The target is a vertebrate UBX domain-containing protein.

Target sequence: SQRDAQEKEIAEQAKREQLKQEKQQEKEALMASLAESLPPEPAAEGAEAPVTRLRVRTPQGEFLERRFLVSQPLRALITFVASRGFAQRDFKLLTTFPRRDLSVLDPDKSFEELKLFPQETLFLEARN

Starting nanobody, numbered sequentially rather than by an antibody scheme: QVQLQESGGGLVQAGGSLRLSCAASGRTSGILATGWFRQAPGKEREFVTAILWDGDIMNYADSVKGRFTISRDNAKNTAYLQMNSLKPEDTAVYYCAGIFLIDGRRYSFKEYWGQGTQVTVSS

The two are predicted to dock like this:
Amino acid sequence: SQRDAQEKEIAEQAKREQLKQEKQQEKEALMASLAESLPPEPAAEGAEAPVTRLRVRTPQGEFLERRFLVSQPLRALITFVASRGFAQRDFKLLTTFPRRDLSVLDPDKSFEELKLFPQETLFLEARN
Amino acid sequence: QVQLQESGGGLVQAGGSLRLSCAASGRTSGILATGWFRQAPGKEREFVTAILWDGDIMNYADSVKGRFTISRDNAKNTAYLQMNSLKPEDTAVYYCAGIFLIDGRRYSFKEYWGQGTQVTVSS
Repeated sequence: SQRDAQEKEIAEQAKREQLKQEKQQEKEALMASLAESLPPEPAAEGAEAPVTRLRVRTPQGEFLERRFLVSQPLRALITFVASRGFAQRDFKLLTTFPRRDLSVLDPDKSFEELKLFPQETLFLEARN
Repeated sequence: QVQLQESGGGLVQAGGSLRLSCAASGRTSGILATGWFRQAPGKEREFVTAILWDGDIMNYADSVKGRFTISRDNAKNTAYLQMNSLKPEDTAVYYCAGIFLIDGRRYSFKEYWGQGTQVTVSS
């Protein structure tokens, strides 16, 4: 009957909505876990070791900004950006001049080795 | 496409000033950064300075600090390099470069370069 078909369609829509909510919750939990794994943010002044201030422009035109020790690895920046919703599988992370794709570099190299200090402005570019 | 056109170069005596312009045409609403570079005879091209879309200045080459100032006029889609207290060592071809949004659907950027403008500083 029409009533039975309508009830099945409503049930399928409700199931799709539940699956969307579950995926969003999983994404948020991963982002929180990544944020917890970050090393402590060094102080702006008086830090025990040299600091870099890194600034990442999002697709919406806002900045994600964080300080790191120059001795810390690029992976820390990748983790920070992913913790804010910009996973490396979805975005390239680039410098401006010269234009370098940091996403293809060894993530265990330090900001000092990569010459990303004492500050750097980066931007995200969507992958296809 | 985006095109960049430099202007304002020329011959000037040491101690003088010049103002270079870099006008962007085409799809310019998605600019990320504009920069100035220079190349002296027999030398590699070097970074001079750059300005980000939000107005922050990235850096100045040590050799031009305190003498050169970058700025932009968003209404004209034009960046400027004010060059004061010029020295013979500043003689070079000056290039403008820009990083622009080329596909808003894909959120991708491309780097464009001008053809250059000659600056000659006589002693």

All structures and effects described here are computed, and none is measured by experiment.

Following p.Phe109Lys, predicted affinity for the target decreases relative to the starting design, the initial baseline. In CDR3, Phe109 packs against target Phe123 while its backbone hydrogen-bonds to target Arg99 and Glu125. The mutant has no reliable modelled pose, but a flexible, charged chain is plausibly a poor substitute for the ring. The change is dropped.

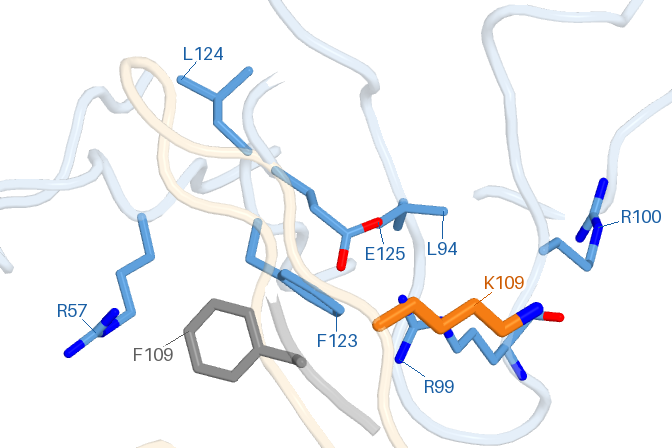
p.Phe109Lys laid onto the starting pose near target Arg99, Phe123 and Glu125, with the old side chain gray, the new one orange and target residues blue. These views use one predicted model apiece and draw its polar contacts as dashes; some don't hold up in repeat predictions, and the text doesn't count them.

As a variant of the baseline, p.Tyr107Val/p.Ser108Lys is predicted to be a stronger binder. At CDR3 position 107, valine gives up tyrosine's hydrogen bonds to target Arg57 and Thr58 and its packing on Glu125, but keeps the contact with target Pro59 and the backbone pairing with Ala126. Where Ser108 only grazes target Glu125, the longer lysine lies against Glu125 and Asn128 and hydrogen-bonds to the Ala126 backbone. That reach may outweigh the losses, although the changes are not tested separately. Both enter the baseline.

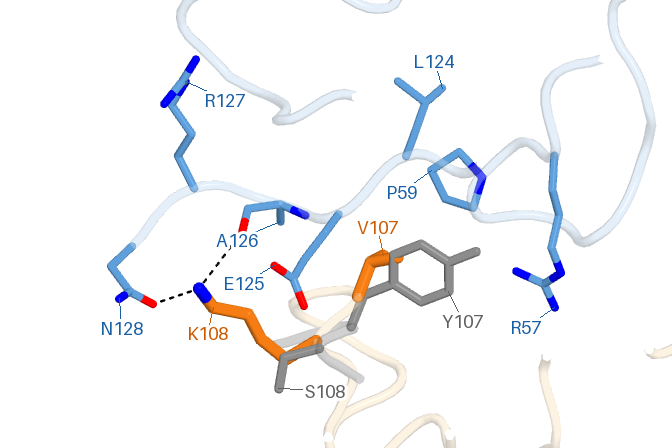
p.Tyr107Val/p.Ser108Lys beside target Pro59, Glu125, Ala126 and Asn128.

The mutant p.Thr34Val/p.Glu111Tyr improves predicted affinity. CDR1 position 34 only brushes target Phe97 with either residue. In CDR3, Glu111 makes little contact, whereas tyrosine packs against target Thr96, Phe97 and Arg99 and hydrogen-bonds to the Thr96 backbone. A broad ring covering this loop is the likelier source of the gain, though contacts also shift elsewhere: binder Leu52 picks up target Phe63 and Phe123, while binder Trp53 leaves target Arg57 and Phe63. Both changes are kept.

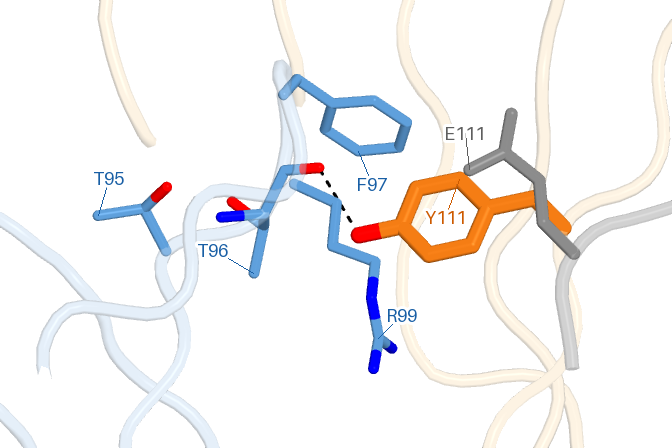
p.Glu111Tyr with target Thr96, Phe97 and Arg99.

For p.Leu52Asp/p.Leu101Asp, predicted binding is down. CDR2 Leu52 packs against target Phe63, Thr121 and Phe123. Aspartate gains a salt bridge to target Arg55 and a hydrogen bond to Thr121, but leaves both aromatic rings, and binder Val107 loses its backbone pairing with target Ala126. CDR3 position 101 has no stable contact before or after. The new polar bonds probably do not repay the lost nonpolar packing, and the baseline stands.

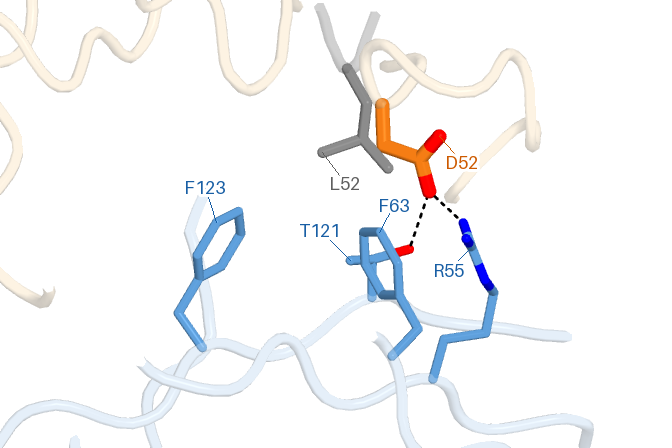
p.Leu52Asp among target Arg55, Phe63, Thr121 and Phe123.

The mutant p.Ile99Phe is classed as affinity-enhancing in the predictions. Both residues at this CDR3 position contact target Thr96, Phe97 and Phe123, so the contacts alone do not explain the gain. The larger, flat ring may fill the space between the target's phenylalanines better. Binder Ala33 loses target Phe97 and binder Leu52 loses target Phe63, yet the net result is favorable and Phe99 joins the baseline.

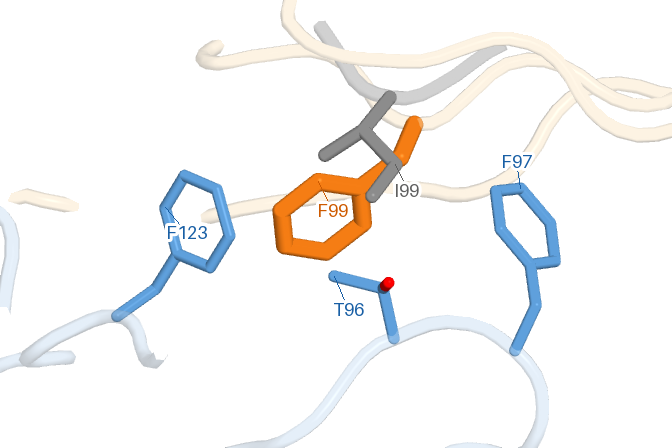
p.Ile99Phe with target Thr96, Phe97 and Phe123.

The p.Leu52Phe/p.Ile57Pro/p.Ala97Gln/p.Tyr111Leu variant is predicted to be about as good a binder as the baseline. Phe52 preserves packing on target Thr121 and Phe123, and CDR3 Gln97 touches target Phe97 as alanine does. Proline at CDR2 position 57 sheds only a marginal contact with target Gln119. Leu111 retains target Phe97 and Arg99 but loses Thr96 and the hydrogen bond. Keeping the main nonpolar contacts seems sufficient here, although gains and losses could cancel. None of the changes is retained.

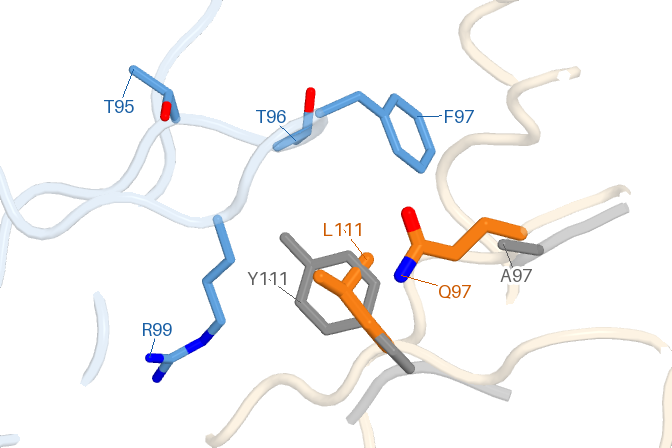
p.Tyr111Leu/p.Ala97Gln near target Thr96, Phe97 and Arg99.

Following p.Asp54Ser, predicted affinity is maintained. CDR2 Asp54 forms a salt bridge with target Arg55 in the starting design, but in this baseline it only skims Arg55 and Phe63. Serine has no lasting contact, so there is apparently little to lose. The baseline keeps aspartate.

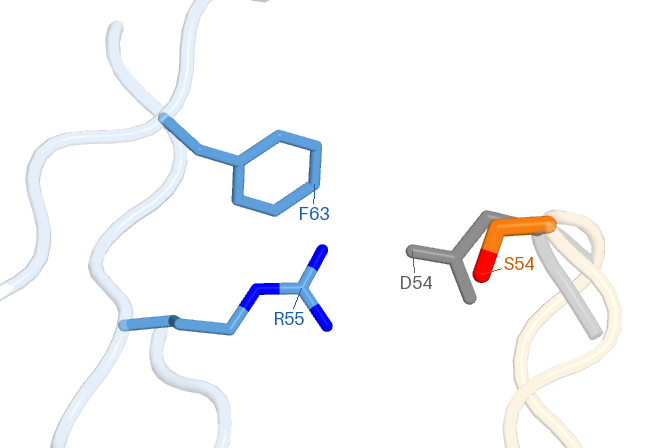
p.Asp54Ser near target Arg55 and Phe63.

As a variant of the baseline, p.Phe99Arg/p.Tyr111Ser is predicted to be a much weaker binder, and no dependable pose emerges. It removes both CDR3 rings that cover target Thr96 and Phe97. Arginine would put a charge against a largely nonpolar patch, and serine is probably too short to replace tyrosine's packing. Either could be responsible, and both are discarded.

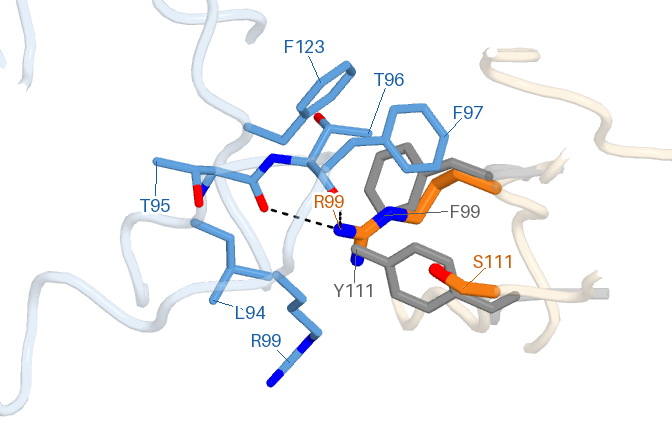
p.Phe99Arg/p.Tyr111Ser with target Thr96, Phe97, Arg99 and Phe123.

The mutant p.Leu32Tyr/p.Gly35Ala sharply weakens predicted affinity. Both CDR1 changes add contact: Tyr32 keeps leucine's packing on target Phe123 and reaches Arg57, while Ala35 presses on target Phe97, which glycine hardly meets. The only lost contact is between binder Phe109 and target Leu124, which does little to explain so large a fall. The added bulk may crowd a close fit. Neither change is kept.

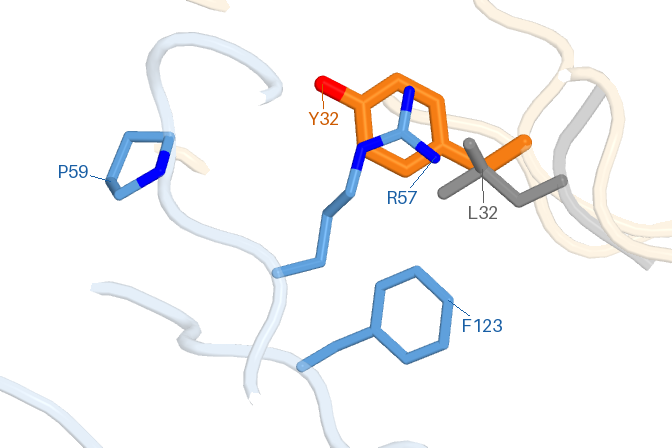
p.Leu32Tyr near target Arg57, Pro59 and Phe123.

For p.Phe99Trp/p.Phe109Ile, predicted binding is far down. Trp99 keeps the phenylalanine's partners, extends to target Leu94, Thr95 and Arg99, and hydrogen-bonds to the Thr96 backbone. Ile109, however, loses the packing on target Phe123, Leu124 and Glu125, leaving only its backbone hydrogen bond, and binder Lys108 also comes off target Glu125. Lost cover of this strand is a plausible cause, though tryptophan may also be too large. The baseline is unchanged.

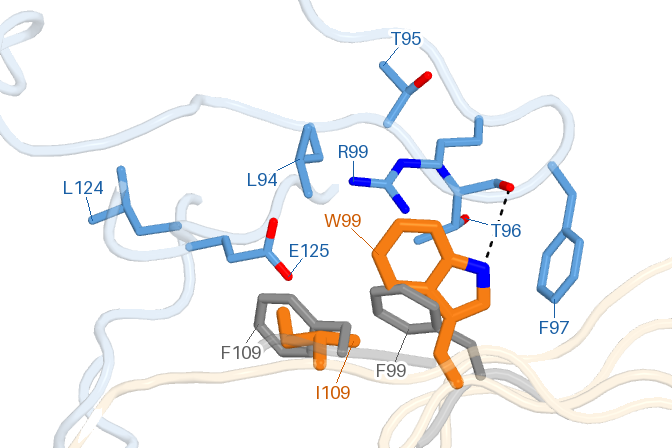
p.Phe99Trp/p.Phe109Ile with target Leu94, Thr96, Phe97, Leu124 and Glu125.

The mutant p.Leu32Phe is classed as strongly affinity-reducing in the predictions. Leu32 rests on target Phe123, and with phenylalanine the complex cannot be modelled with confidence. Since this change stands alone and remains hydrophobic, size or shape is the likely problem. That reading also fits the earlier Tyr32 mutant. Leucine stays.

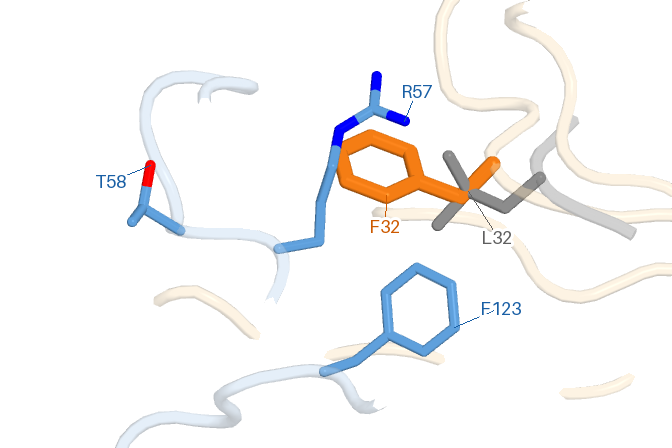
p.Leu32Phe near target Arg57, Thr58 and Phe123.

The p.Phe109Gln variant is predicted to be a far worse binder than the baseline. Glutamine hydrogen-bonds to target Glu125 and the Leu124 backbone, but gives up the ring's packing along target Phe123, Leu124 and Glu125. Binder Lys108 also loses target Glu125, and binder Ala97 loses target Phe97. Hydrogen bonds from a flexible side chain apparently cannot replace a flat packing surface, and the change is dropped.

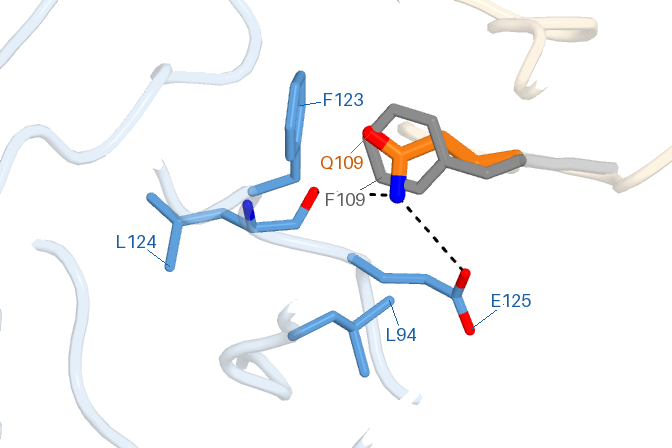
p.Phe109Gln beside target Phe123, Leu124 and Glu125.

Following p.Gly35Arg/p.Leu101Phe, predicted affinity decreases steeply, and the pose becomes uncertain. Binder Gly35 lies just within reach of target Phe97, and binder Leu101 only grazes target Arg57. Arginine may find no room beside Phe97, consistent with the Ala35 mutant, but neither mutant isolates position 35. Both changes are set aside.

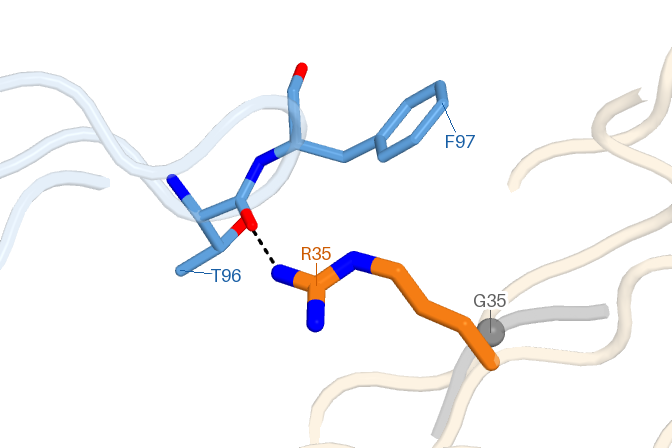
p.Gly35Arg near target Thr96 and Phe97.

As a variant of the baseline, p.Leu32Pro/p.Leu52Lys is predicted to be a much weaker binder, with no trustworthy pose. Both leucines pack on target Phe123, and Leu52 also covers target Thr121. Proline could distort CDR1, while lysine would bring a positive charge onto this patch, close to target Arg55. Their shares cannot be separated, and both leucines remain.

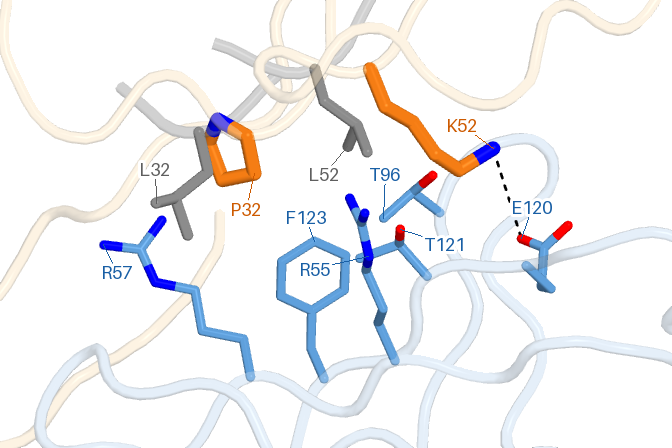
p.Leu32Pro/p.Leu52Lys with target Arg55, Thr121 and Phe123.

The mutant p.Phe109Tyr leaves predicted affinity essentially as is. Tyrosine preserves the packing on target Phe123, Leu124 and Glu125 and the backbone hydrogen bond to Glu125. It adds a hydrogen bond to the target's Leu124 backbone without evident benefit, which suggests that the ring matters more. The baseline keeps phenylalanine.

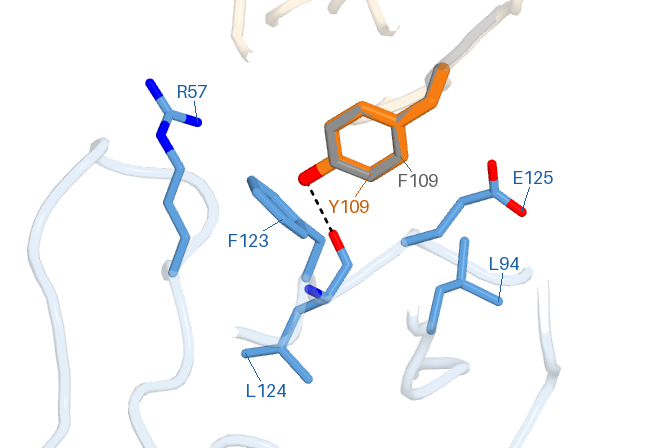
p.Phe109Tyr beside target Phe123, Leu124 and Glu125.

For p.Gly104Thr/p.Lys108Ile/p.Phe109Leu/p.Tyr111Phe, predicted binding is down by a wide margin. Position 104 stays clear of the target, but the other CDR3 changes all shed contacts. Ile108 loses lysine's hold on target Glu125 and Ala126, Leu109 keeps only packing on target Glu125, and Phe111 keeps only target Phe97. Binder Phe99 also loses that target ring. The loop appears to loosen as a whole, with no single change to blame, and none is adopted.

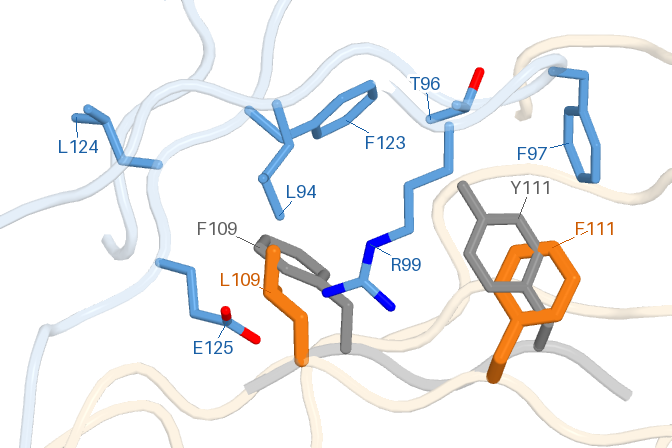
p.Phe109Leu/p.Tyr111Phe with target Thr96, Phe97, Phe123 and Glu125.

The mutant p.Gly30Ser/p.Leu52Ile/p.Val107Lys/p.Phe109His is classed as affinity-enhancing in the predictions. CDR1 position 30 makes no stable contact either way, and Ile52 preserves packing on target Thr121 and Phe123. Lys107 only brushes target Pro59 and Glu125 and loses the backbone pairing with Ala126, while binder Arg106 gains target Asn128. His109 leaves target Phe123 and Leu124 but packs on Leu94 and Glu125, adding a side-chain hydrogen bond to Glu125 alongside its backbone one. A flat ring that also bonds to the glutamate may explain the gain, although histidine is not tested alone. All four changes enter the baseline.

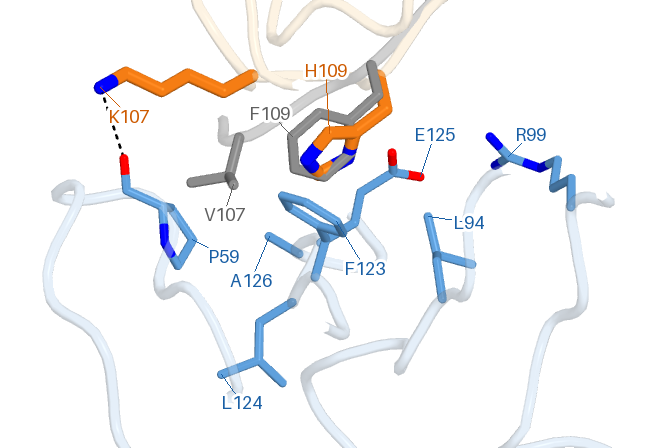
p.Phe109His/p.Val107Lys with target Pro59, Leu94, Glu125 and Ala126.

The p.Ile57Ser/p.Arg106Tyr variant is predicted to be about as good a binder as the baseline. Like isoleucine, Ser57 only skims target Gln119, adding a faint contact with Thr121. In CDR3, Tyr106 packs on target Asn128 just as arginine does. These positions seem peripheral and tolerant, and the baseline stands.

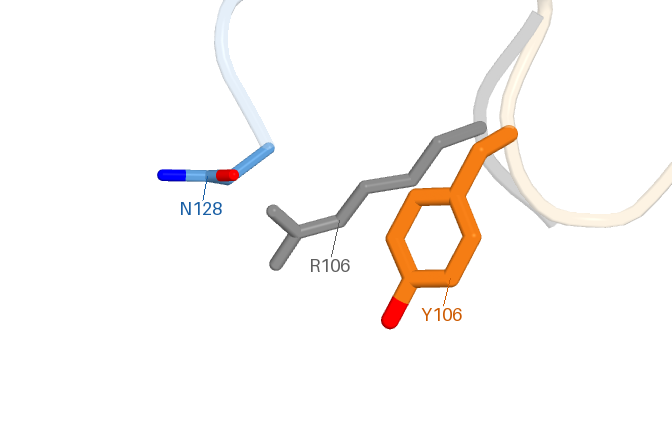
p.Arg106Tyr beside target Asn128.

The best design overall carries p.Gly30Ser/p.Thr34Val/p.Leu52Ile/p.Ile99Phe/p.Tyr107Lys/p.Ser108Lys/p.Phe109His/p.Glu111Tyr. It has a confidently modelled interface and is predicted to bind far better than the starting design.

Final sequence: QVQLQESGGGLVQAGGSLRLSCAASGRTSSILAVGWFRQAPGKEREFVTAIIWDGDIMNYADSVKGRFTISRDNAKNTAYLQMNSLKPEDTAVYYCAGFFLIDGRRKKHKYYWGQGTQVTVSS

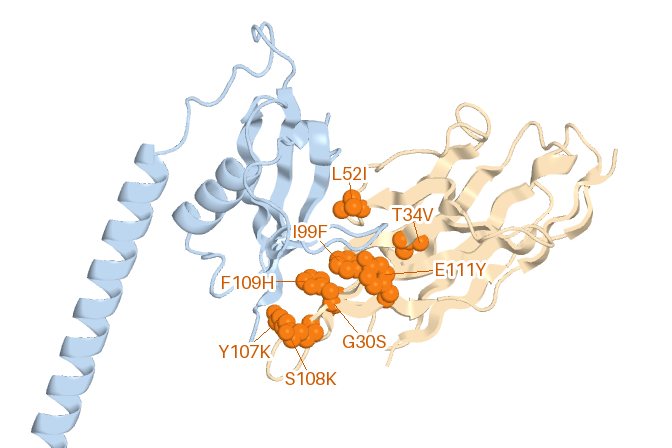
The whole final complex, with the target pale blue, the binder pale orange and side chains that differ from the start as orange spheres.

The predictions favor a binder that encloses target Phe97 and covers target Phe123 with well-fitted nonpolar side chains. Binder Phe37, Phe47, Ala50, Met58, Ala97 and Tyr111 surround Phe97. Tyrosine at 111 also engages target Thr96 and Arg99, though leucine is tolerated in one combination. Against Phe123, the preferred binder residues are leucine at 32, a hydrophobic residue at 52 and phenylalanine at 99, the only improvement isolated as a single change.

Along the target strand around Glu125, the predictions favor a flat ring at binder position 109, whether phenylalanine, tyrosine or histidine, and lysine at 108 to reach the target backbone. Binder Asp54 and Asp56 form salt bridges with target Arg55 in the final model, though Asp54 is replaceable in an earlier baseline. Binder positions 57, 106 and 107 appear more permissive.

The changes to avoid are non-aromatic residues at binder position 109 and an aromatic ring at 32. On evidence from combined changes only, the predictions also disfavor charges at 52 or 99 and anything larger than glycine at 35. Added hydrogen bonds and salt bridges tend not to pay when they displace close packing.